The target is lysine--tRNA ligase from Candidatus Bathyarchaeota archaeon.

Target sequence: MDRAEYYIENYAPENMKIKIVDKVPVEVISSISMSEREFLKTLAEKIEIRKPTPKEFEAEIVENARRMGIDIKRAFQILYKVILGRDSGPRLAPFILSLNEEFIVKRLKLLE

Starting minibinder sequence: MPSFEDVKELIERAKRADEAGDSYRSADLLDQILDATDEIDKNLSEKEIEDFRARVVKRLKPLYPKAHLVLKAYIEEQSKKYGFLRKILENQ

Predicted structure:
Amino acid sequence: MDRAEYYIENYAPENMKIKIVDKVPVEVISSISMSEREFLKTLAEKIEIRKPTPKEFEAEIVENARRMGIDIKRAFQILYKVILGRDSGPRLAPFILSLNEEFIVKRLKLLE
Amino acid sequence: MPSFEDVKELIERAKRADEAGDSYRSADLLDQILDATDEIDKNLSEKEIEDFRARVVKRLKPLYPKAHLVLKAYIEEQSKKYGFLRKILENQ
């Protein structure tokens, strides 16, 4: 059975029930390795320098996950975990790029 | 217990998810296909496992050339871990 409903919170105009967590859960922070933190930081920096298209951002996820030895499914999961506190969610790249840039950059750097 | 019909349905769902651009969901469905295949294998002889996995590969192979980047990269990643999946990449 598929569940397509998402909660939309402040940063996502999509008609979906998406709930962005106020803080990265402690268990998520403790589960993230140093290479996974560097992966997140690299993605944040790319958004800061020049906002990619969703397709470009998906390519960045794959390329940087491979470079850093992170399984591709895990790379997506840690992105969902730090933003939604879940292992899955909406299509990730368009969702991330629809969010307030200052917010998402700080979140991926694990500063909020 | 999963059946081969369950595997075929999961493959169709993975195809539809990828076509819709839901690349993570399509990769997650591939994991479910592999998990189901492993469960079915438990009830098969070594020869039967070989034949069954060939049938799964035959249905997955057309997905690869059409797949978006994430699913394509995930298939490539899994083929390094699971030898029978390398057949998906042959002649690509």

Nothing here was measured: all structures and all effects on binding are computed predictions.

## Variant 1: V70A

Introducing V70A into the binder greatly decreases its predicted affinity for the target. In the starting design, V70 on helix 4 rests against target E58 and F76. Alanine lacks the branches that make this contact, and the variant has no reliable bound structure. A gap beside the F76 ring is a plausible cause, and the starting design remains the running best.

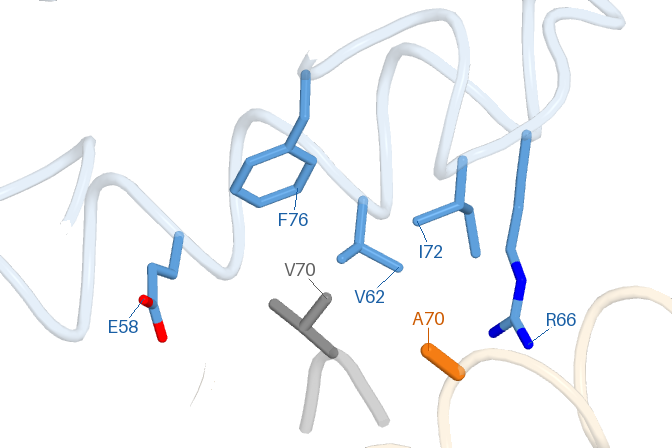
V70A overlaid on the earlier design's pose, with the old side chain in gray, the new one in orange and target E58, V62, R66, I72 and F76 in blue. Dashes in these pictures mark polar contacts in a single prediction; the text counts only contacts that most of the models share.

## Variant 2: E76A

Benchmarked against the running best, the E76A variant ranks lower for predicted binding. Binder E76, on helix 4, forms a salt bridge with target R66, which alanine cannot replace. The binder also shifts: its G21 and D22 lose target R91, and its Y24 leaves target F76. New contacts from binder D22 to target S88 and from binder S23 to target F76 and Y80 do not compensate, suggesting that the salt bridge helps set the binder's position.

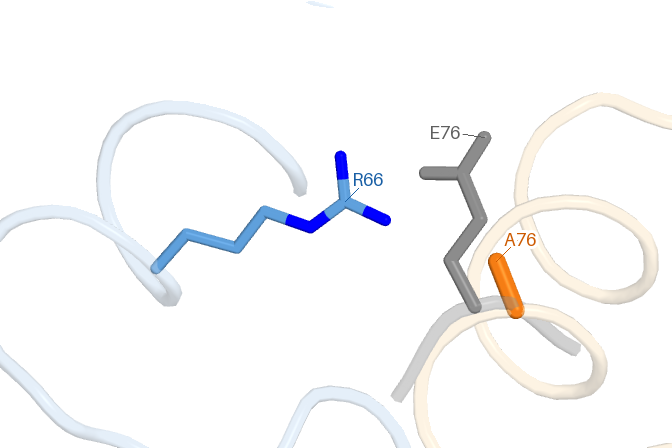
Close-up of E76A with target R66.

## Variant 3: E76F

The E76F variant shows much poorer predicted binding. Phenylalanine removes the same salt bridge to target R66, and no dependable binding arrangement emerges. An aromatic ring can stack against arginine, but the results for both alanine and phenylalanine suggest that this site favors a negative charge, so E76 stays.

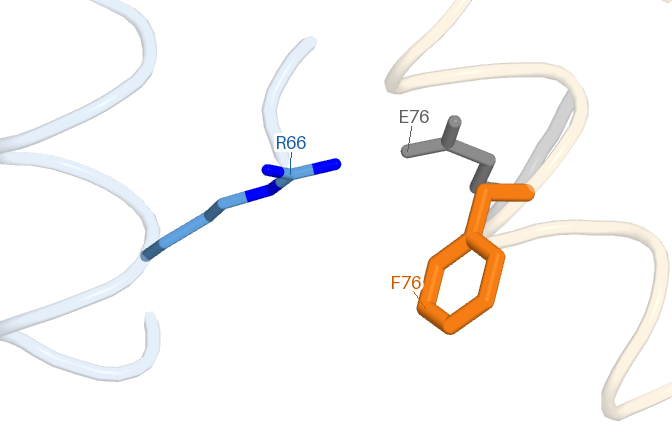
Close-up of E76F with target R66.

## Variant 4: S23K

Introducing S23K sharply lowers the predicted affinity. Binder S23, on helix 2, only grazes target E58. Lysine could in principle pair with that glutamate, yet the variant cannot be placed on the target with any certainty. The long side chain may not fit the space that serine occupies.

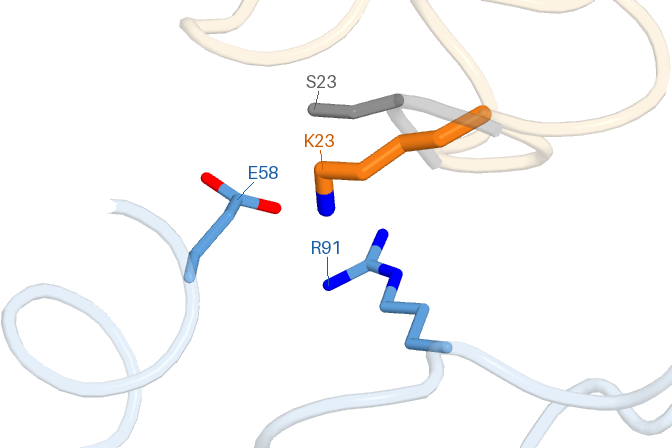
Close-up of S23K with target E58 and R91.

## Variant 5: K81V

Compared with the running best, the K81V variant ranks far lower for predicted binding. Binder K81, on helix 4, forms a salt bridge with D71 in a target loop. Valine removes the positive charge and is less suited to a helix. Either change could matter, and without a trustworthy model of the complex the loss cannot be assigned to the salt bridge alone.

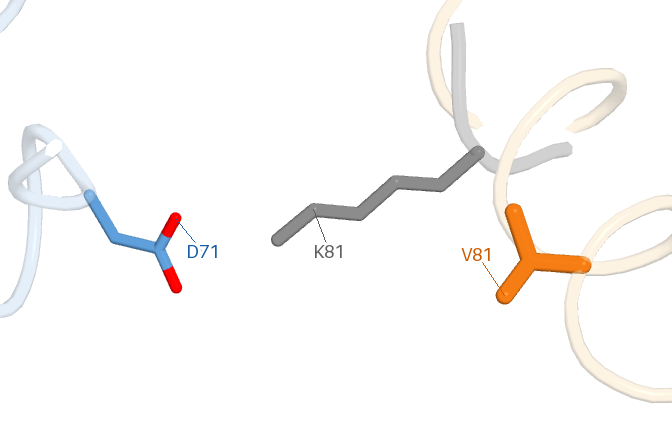
K81V overlaid on the earlier design's pose, with target D71.

## Variant 6: D28Y

The D28Y variant shows much weaker binding in the prediction. D28 on binder helix 2 lies against target K73 and forms a salt bridge with it, as does binder D31 a turn further along. Tyrosine replaces a compact acid with a large neutral ring, leaving the binding mode unresolved. K73 probably needs the paired acids, although the added bulk may also contribute.

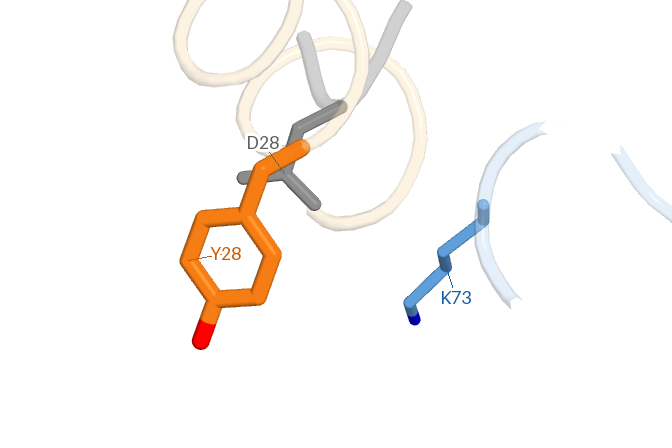
Close-up of D28Y with target K73.

## Variant 7: D22S

Introducing D22S decreases the binder's predicted affinity. D22 sits in the loop before helix 2 and leans on target R91, whereas serine makes no lasting contact with the target. No salt bridge is modelled here, but aspartate's greater reach and negative charge plausibly suit the neighboring arginine.

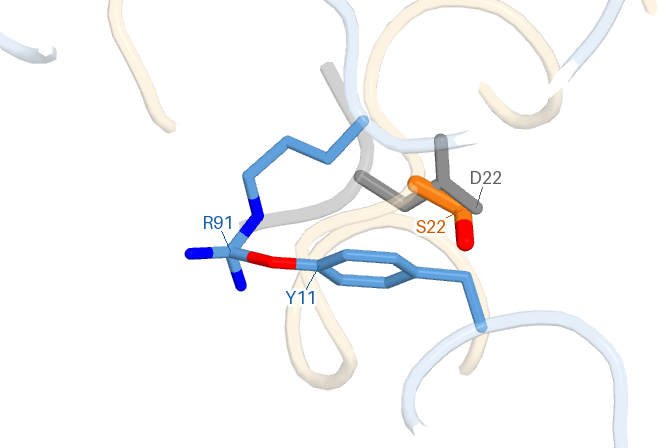
Close-up of D22S with target Y11 and R91.

## Variant 8: V70I

Against the running best, the V70I variant ranks lower for predicted binding. Isoleucine keeps valine's contacts with target E58 and F76 and also reaches target V62, as does binder A73. However, binder D22 loses target R91. The extra carbon may nudge the binder enough to disturb that loop contact. Taken with V70A, the result suggests a site closely matched to valine in size.

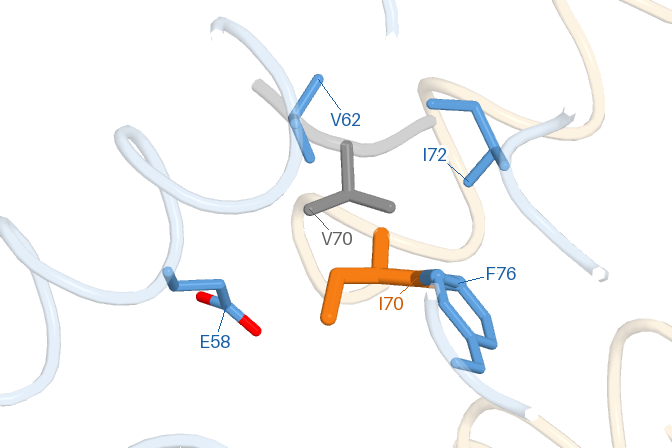
Close-up of V70I with target E58, V62, I72 and F76.

## Variant 9: F52L

The F52L variant shows better predicted binding. Position 52 lies on binder helix 3, and neither phenylalanine nor leucine makes a persistent contact with the target, so the interface offers no explanation. The smaller hydrophobic side chain may improve how the binder's own helices fit together. F52L is carried forward in the new running best.

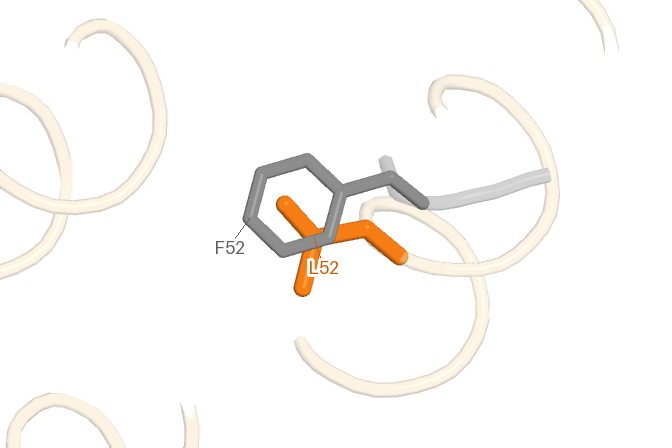
Close-up of F52L, with no target residue near enough to be drawn.

## Variant 10: E77Y

Introducing E77Y greatly reduces the predicted affinity. Binder E77, on helix 4, lies against target D71 despite their like charges, and hydrogen bonds to the backbone of target I72. Tyrosine removes the charge repulsion, but the variant has no well-defined position on the target. The backbone hydrogen bond may be worth more than the repulsion costs, or the ring may be too large.

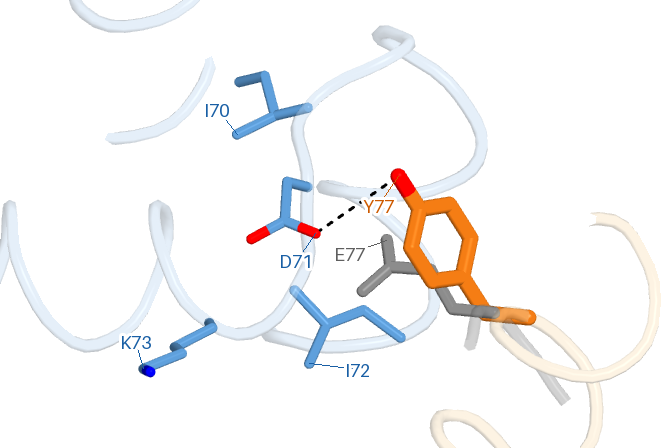
Close-up of E77Y with target I70, D71, I72 and K73.

## Variant 11: D38E

Benchmarked against the running best, the D38E variant ranks lower for predicted binding. Neither acid at this position on binder helix 2 touches the target consistently. Elsewhere, binder E77 gains a salt bridge with target R66, while binder D22 loses target R91 and binder Y24 loses both target F76 and its hydrogen bond to the D87 backbone. These losses may account for the decline, although how the longer side chain causes them is unclear.

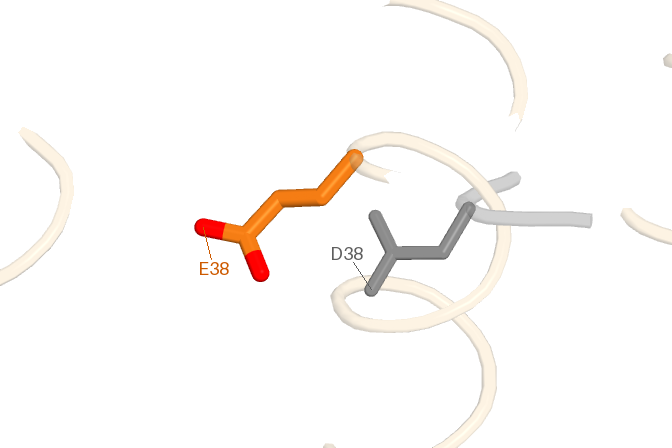
Close-up of D38E, with no target residue near enough to be drawn.

## Variant 12: Y24K

The Y24K variant shows far poorer predicted binding. In the running best, Y24 on helix 2 nestles among target K73, F76, Q77, Y80 and S88, and hydrogen bonds to Q77 and the backbone of D87. With lysine, no convincing complex is obtained. A flexible, charged chain probably cannot stand in for a flat ring with a polar tip, and it also brings a like charge toward target K73.

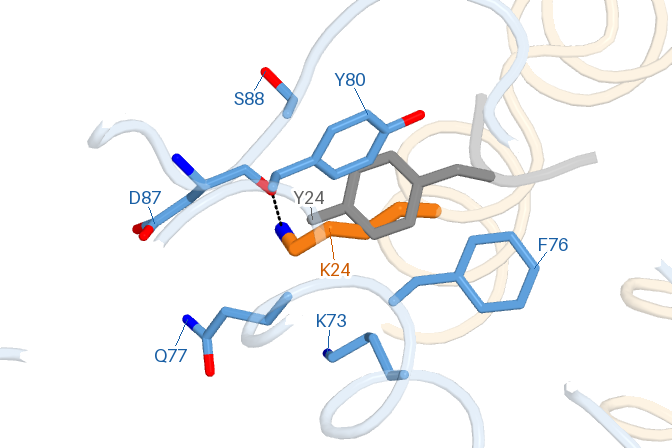
Close-up of Y24K with target K73, F76, Q77, Y80, D87 and S88.

## Variant 13: E77R

Introducing E77R causes a large drop in predicted affinity. Arginine could turn the repulsion with target D71 into an attraction, but the variant has no reliable bound structure. Like tyrosine, it is larger than glutamate and lacks the carboxylate that can accept a hydrogen bond from the target I72 backbone. Both results suggest that fit and hydrogen bonding outweigh charge matching here.

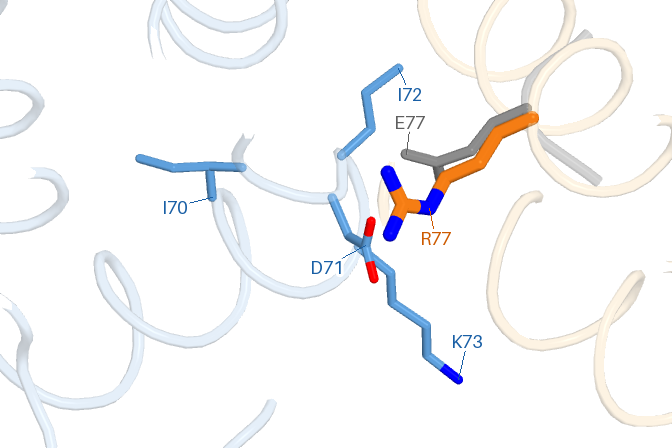
E77R overlaid on the earlier design's pose, with target I70, D71, I72 and K73.

## Variant 14: D22G

Relative to the running best, the D22G variant ranks lower for predicted binding. Aspartate rests on target R91, while glycine only brushes it and may make the binder loop more flexible. This agrees with D22S: both smaller, neutral replacements give up most or all of the R91 contact, which is the likely shared cause.

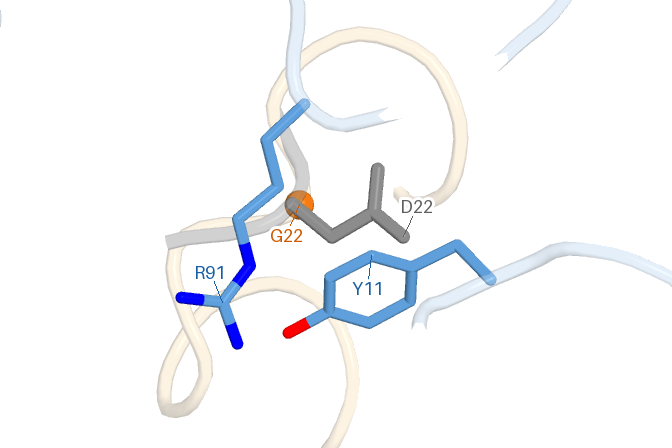
Close-up of D22G with target Y11 and R91.

## Variant 15: Y24N

The Y24N variant shows much poorer predicted binding. Asparagine still touches target Y80 but loses the tyrosine's contacts with K73, F76, Q77 and S88, along with the hydrogen bonds to Q77 and the D87 backbone. Its amide can form hydrogen bonds, but the side chain appears too short to reach those partners or fill the site.

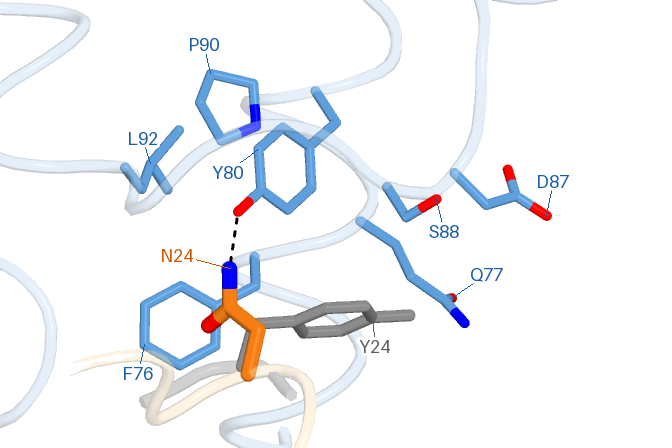
Close-up of Y24N with target F76, Q77, Y80, D87, S88, P90 and L92.

## Variant 16: S23R

Introducing S23R greatly decreases the predicted affinity. In the running best, binder S23 hydrogen bonds to target E58. Arginine replaces this with a salt bridge and adds contact with target F76, but binder D22 loses target R91 and binder E77 no longer rests on target D71. As with S23K, a long basic side chain seems to be accommodated poorly, here at the expense of contacts elsewhere.

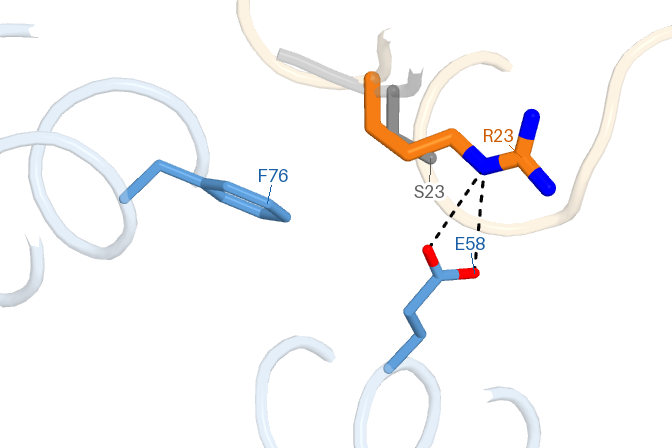
Close-up of S23R with target E58 and F76.

## Variant 17: Q78K

Benchmarked against the running best, the Q78K variant ranks far higher for predicted binding. Neither glutamine nor lysine at this position on binder helix 4 contacts the target steadily. Binder Y74 gains contact with target I72, while binder K81 loses its salt bridge with target D71. That bridge is therefore dispensable in this design, and the K81V result may have another cause.

The added positive charge could help the helix settle near the acidic D71, but the contacts do not fully explain so large a gain. Q78K joins F52L in the running best.

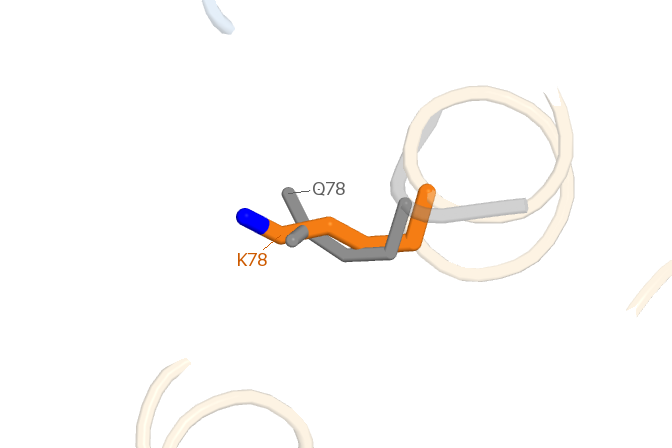
Close-up of Q78K, with no target residue near enough to be drawn.

## Variant 18: A27I

The A27I variant shows better predicted binding. Alanine at this position on binder helix 2 makes no sustained contact with the target, whereas isoleucine reaches target I72 and K73. It probably fills unused space, adding nonpolar contact with I72 and the hydrocarbon part of K73, with no contacts lost elsewhere. A27I is carried forward with F52L and Q78K.

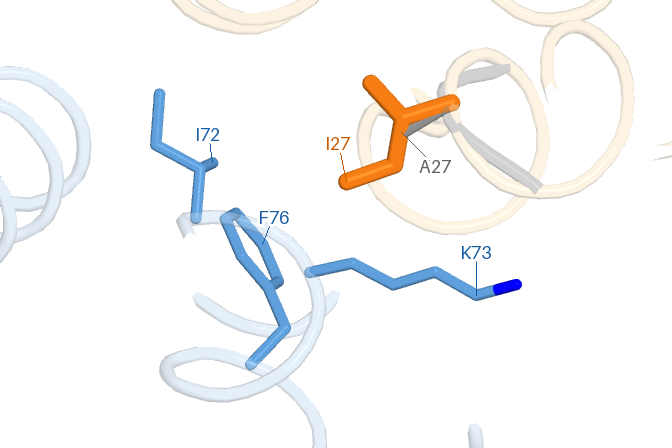
Close-up of A27I with target I72, K73 and F76.

## Variant 19: Y24H

Introducing Y24H decreases the predicted affinity. Histidine keeps a ring against target F76, Y80 and S88, but loses the contacts with K73 and Q77 and the hydrogen bonds to Q77 and the D87 backbone. The decline is milder than for lysine or asparagine, though those were tested in an earlier design. A ring seems to do part of the job, with tyrosine's length and hydroxyl supplying the rest, so Y24 stays.

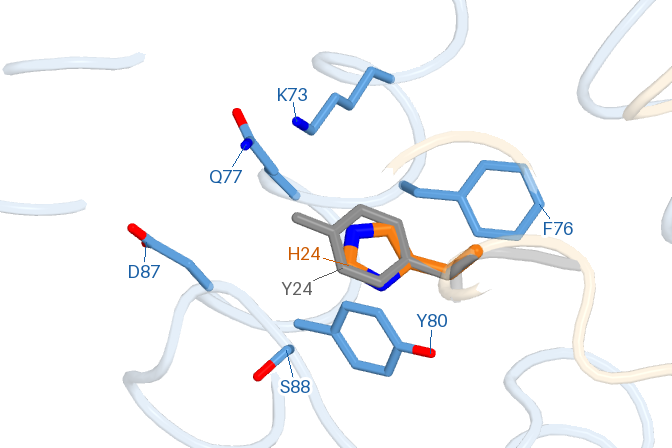
Close-up of Y24H with target K73, F76, Q77, Y80, D87 and S88.

## Final design and target preferences

The best design overall is A27I/F52L/Q78K. Its predicted binding is far better than that of the starting design, and its interface is modelled with confidence.

Final sequence: MPSFEDVKELIERAKRADEAGDSYRSIDLLDQILDATDEIDKNLSEKEIEDLRARVVKRLKPLYPKAHLVLKAYIEEKSKKYGFLRKILENQ

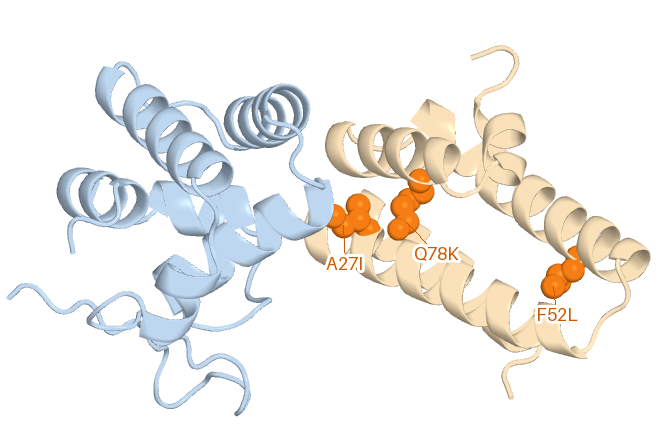
The whole final complex, with the target in pale blue, the binder in pale orange and the side chains that differ from the start as orange spheres.

The predictions favor an interface carried by binder helices 2 and 4. On helix 2, they favor tyrosine at position 24, where it lies against target F76 and Y80 and hydrogen bonds to Q77 and the D87 backbone. Beside it, a small polar residue at 23 suits target E58, isoleucine at 27 covers target I72 and K73, and acids at 28 and 31 pair with K73. In the preceding loop, aspartate at 22 maintains contact with target R91.

On helix 4, they favor valine at 70 against target E58 and F76, glutamate at 76 for target R66, and glutamate at 77 for the target I72 backbone. Binder L69 and A73 against target V62, and binder Y74 against target I72 and K73, add packing, although these positions, like 31, were not varied. Leucine at 52 and lysine at 78 are favored without steady target contact, and lysine is preferred over valine at 81.

The predictions disfavor long basic residues at 23, smaller or nonaromatic replacements at 24, a smaller or larger side chain at 70, and removal of the acids at 22, 28, 76 or 77. Even lengthening the acid at 38, away from the target, is disfavored. An added contact or a better charge match is not enough on its own, particularly when the binder loses its contact with target R91.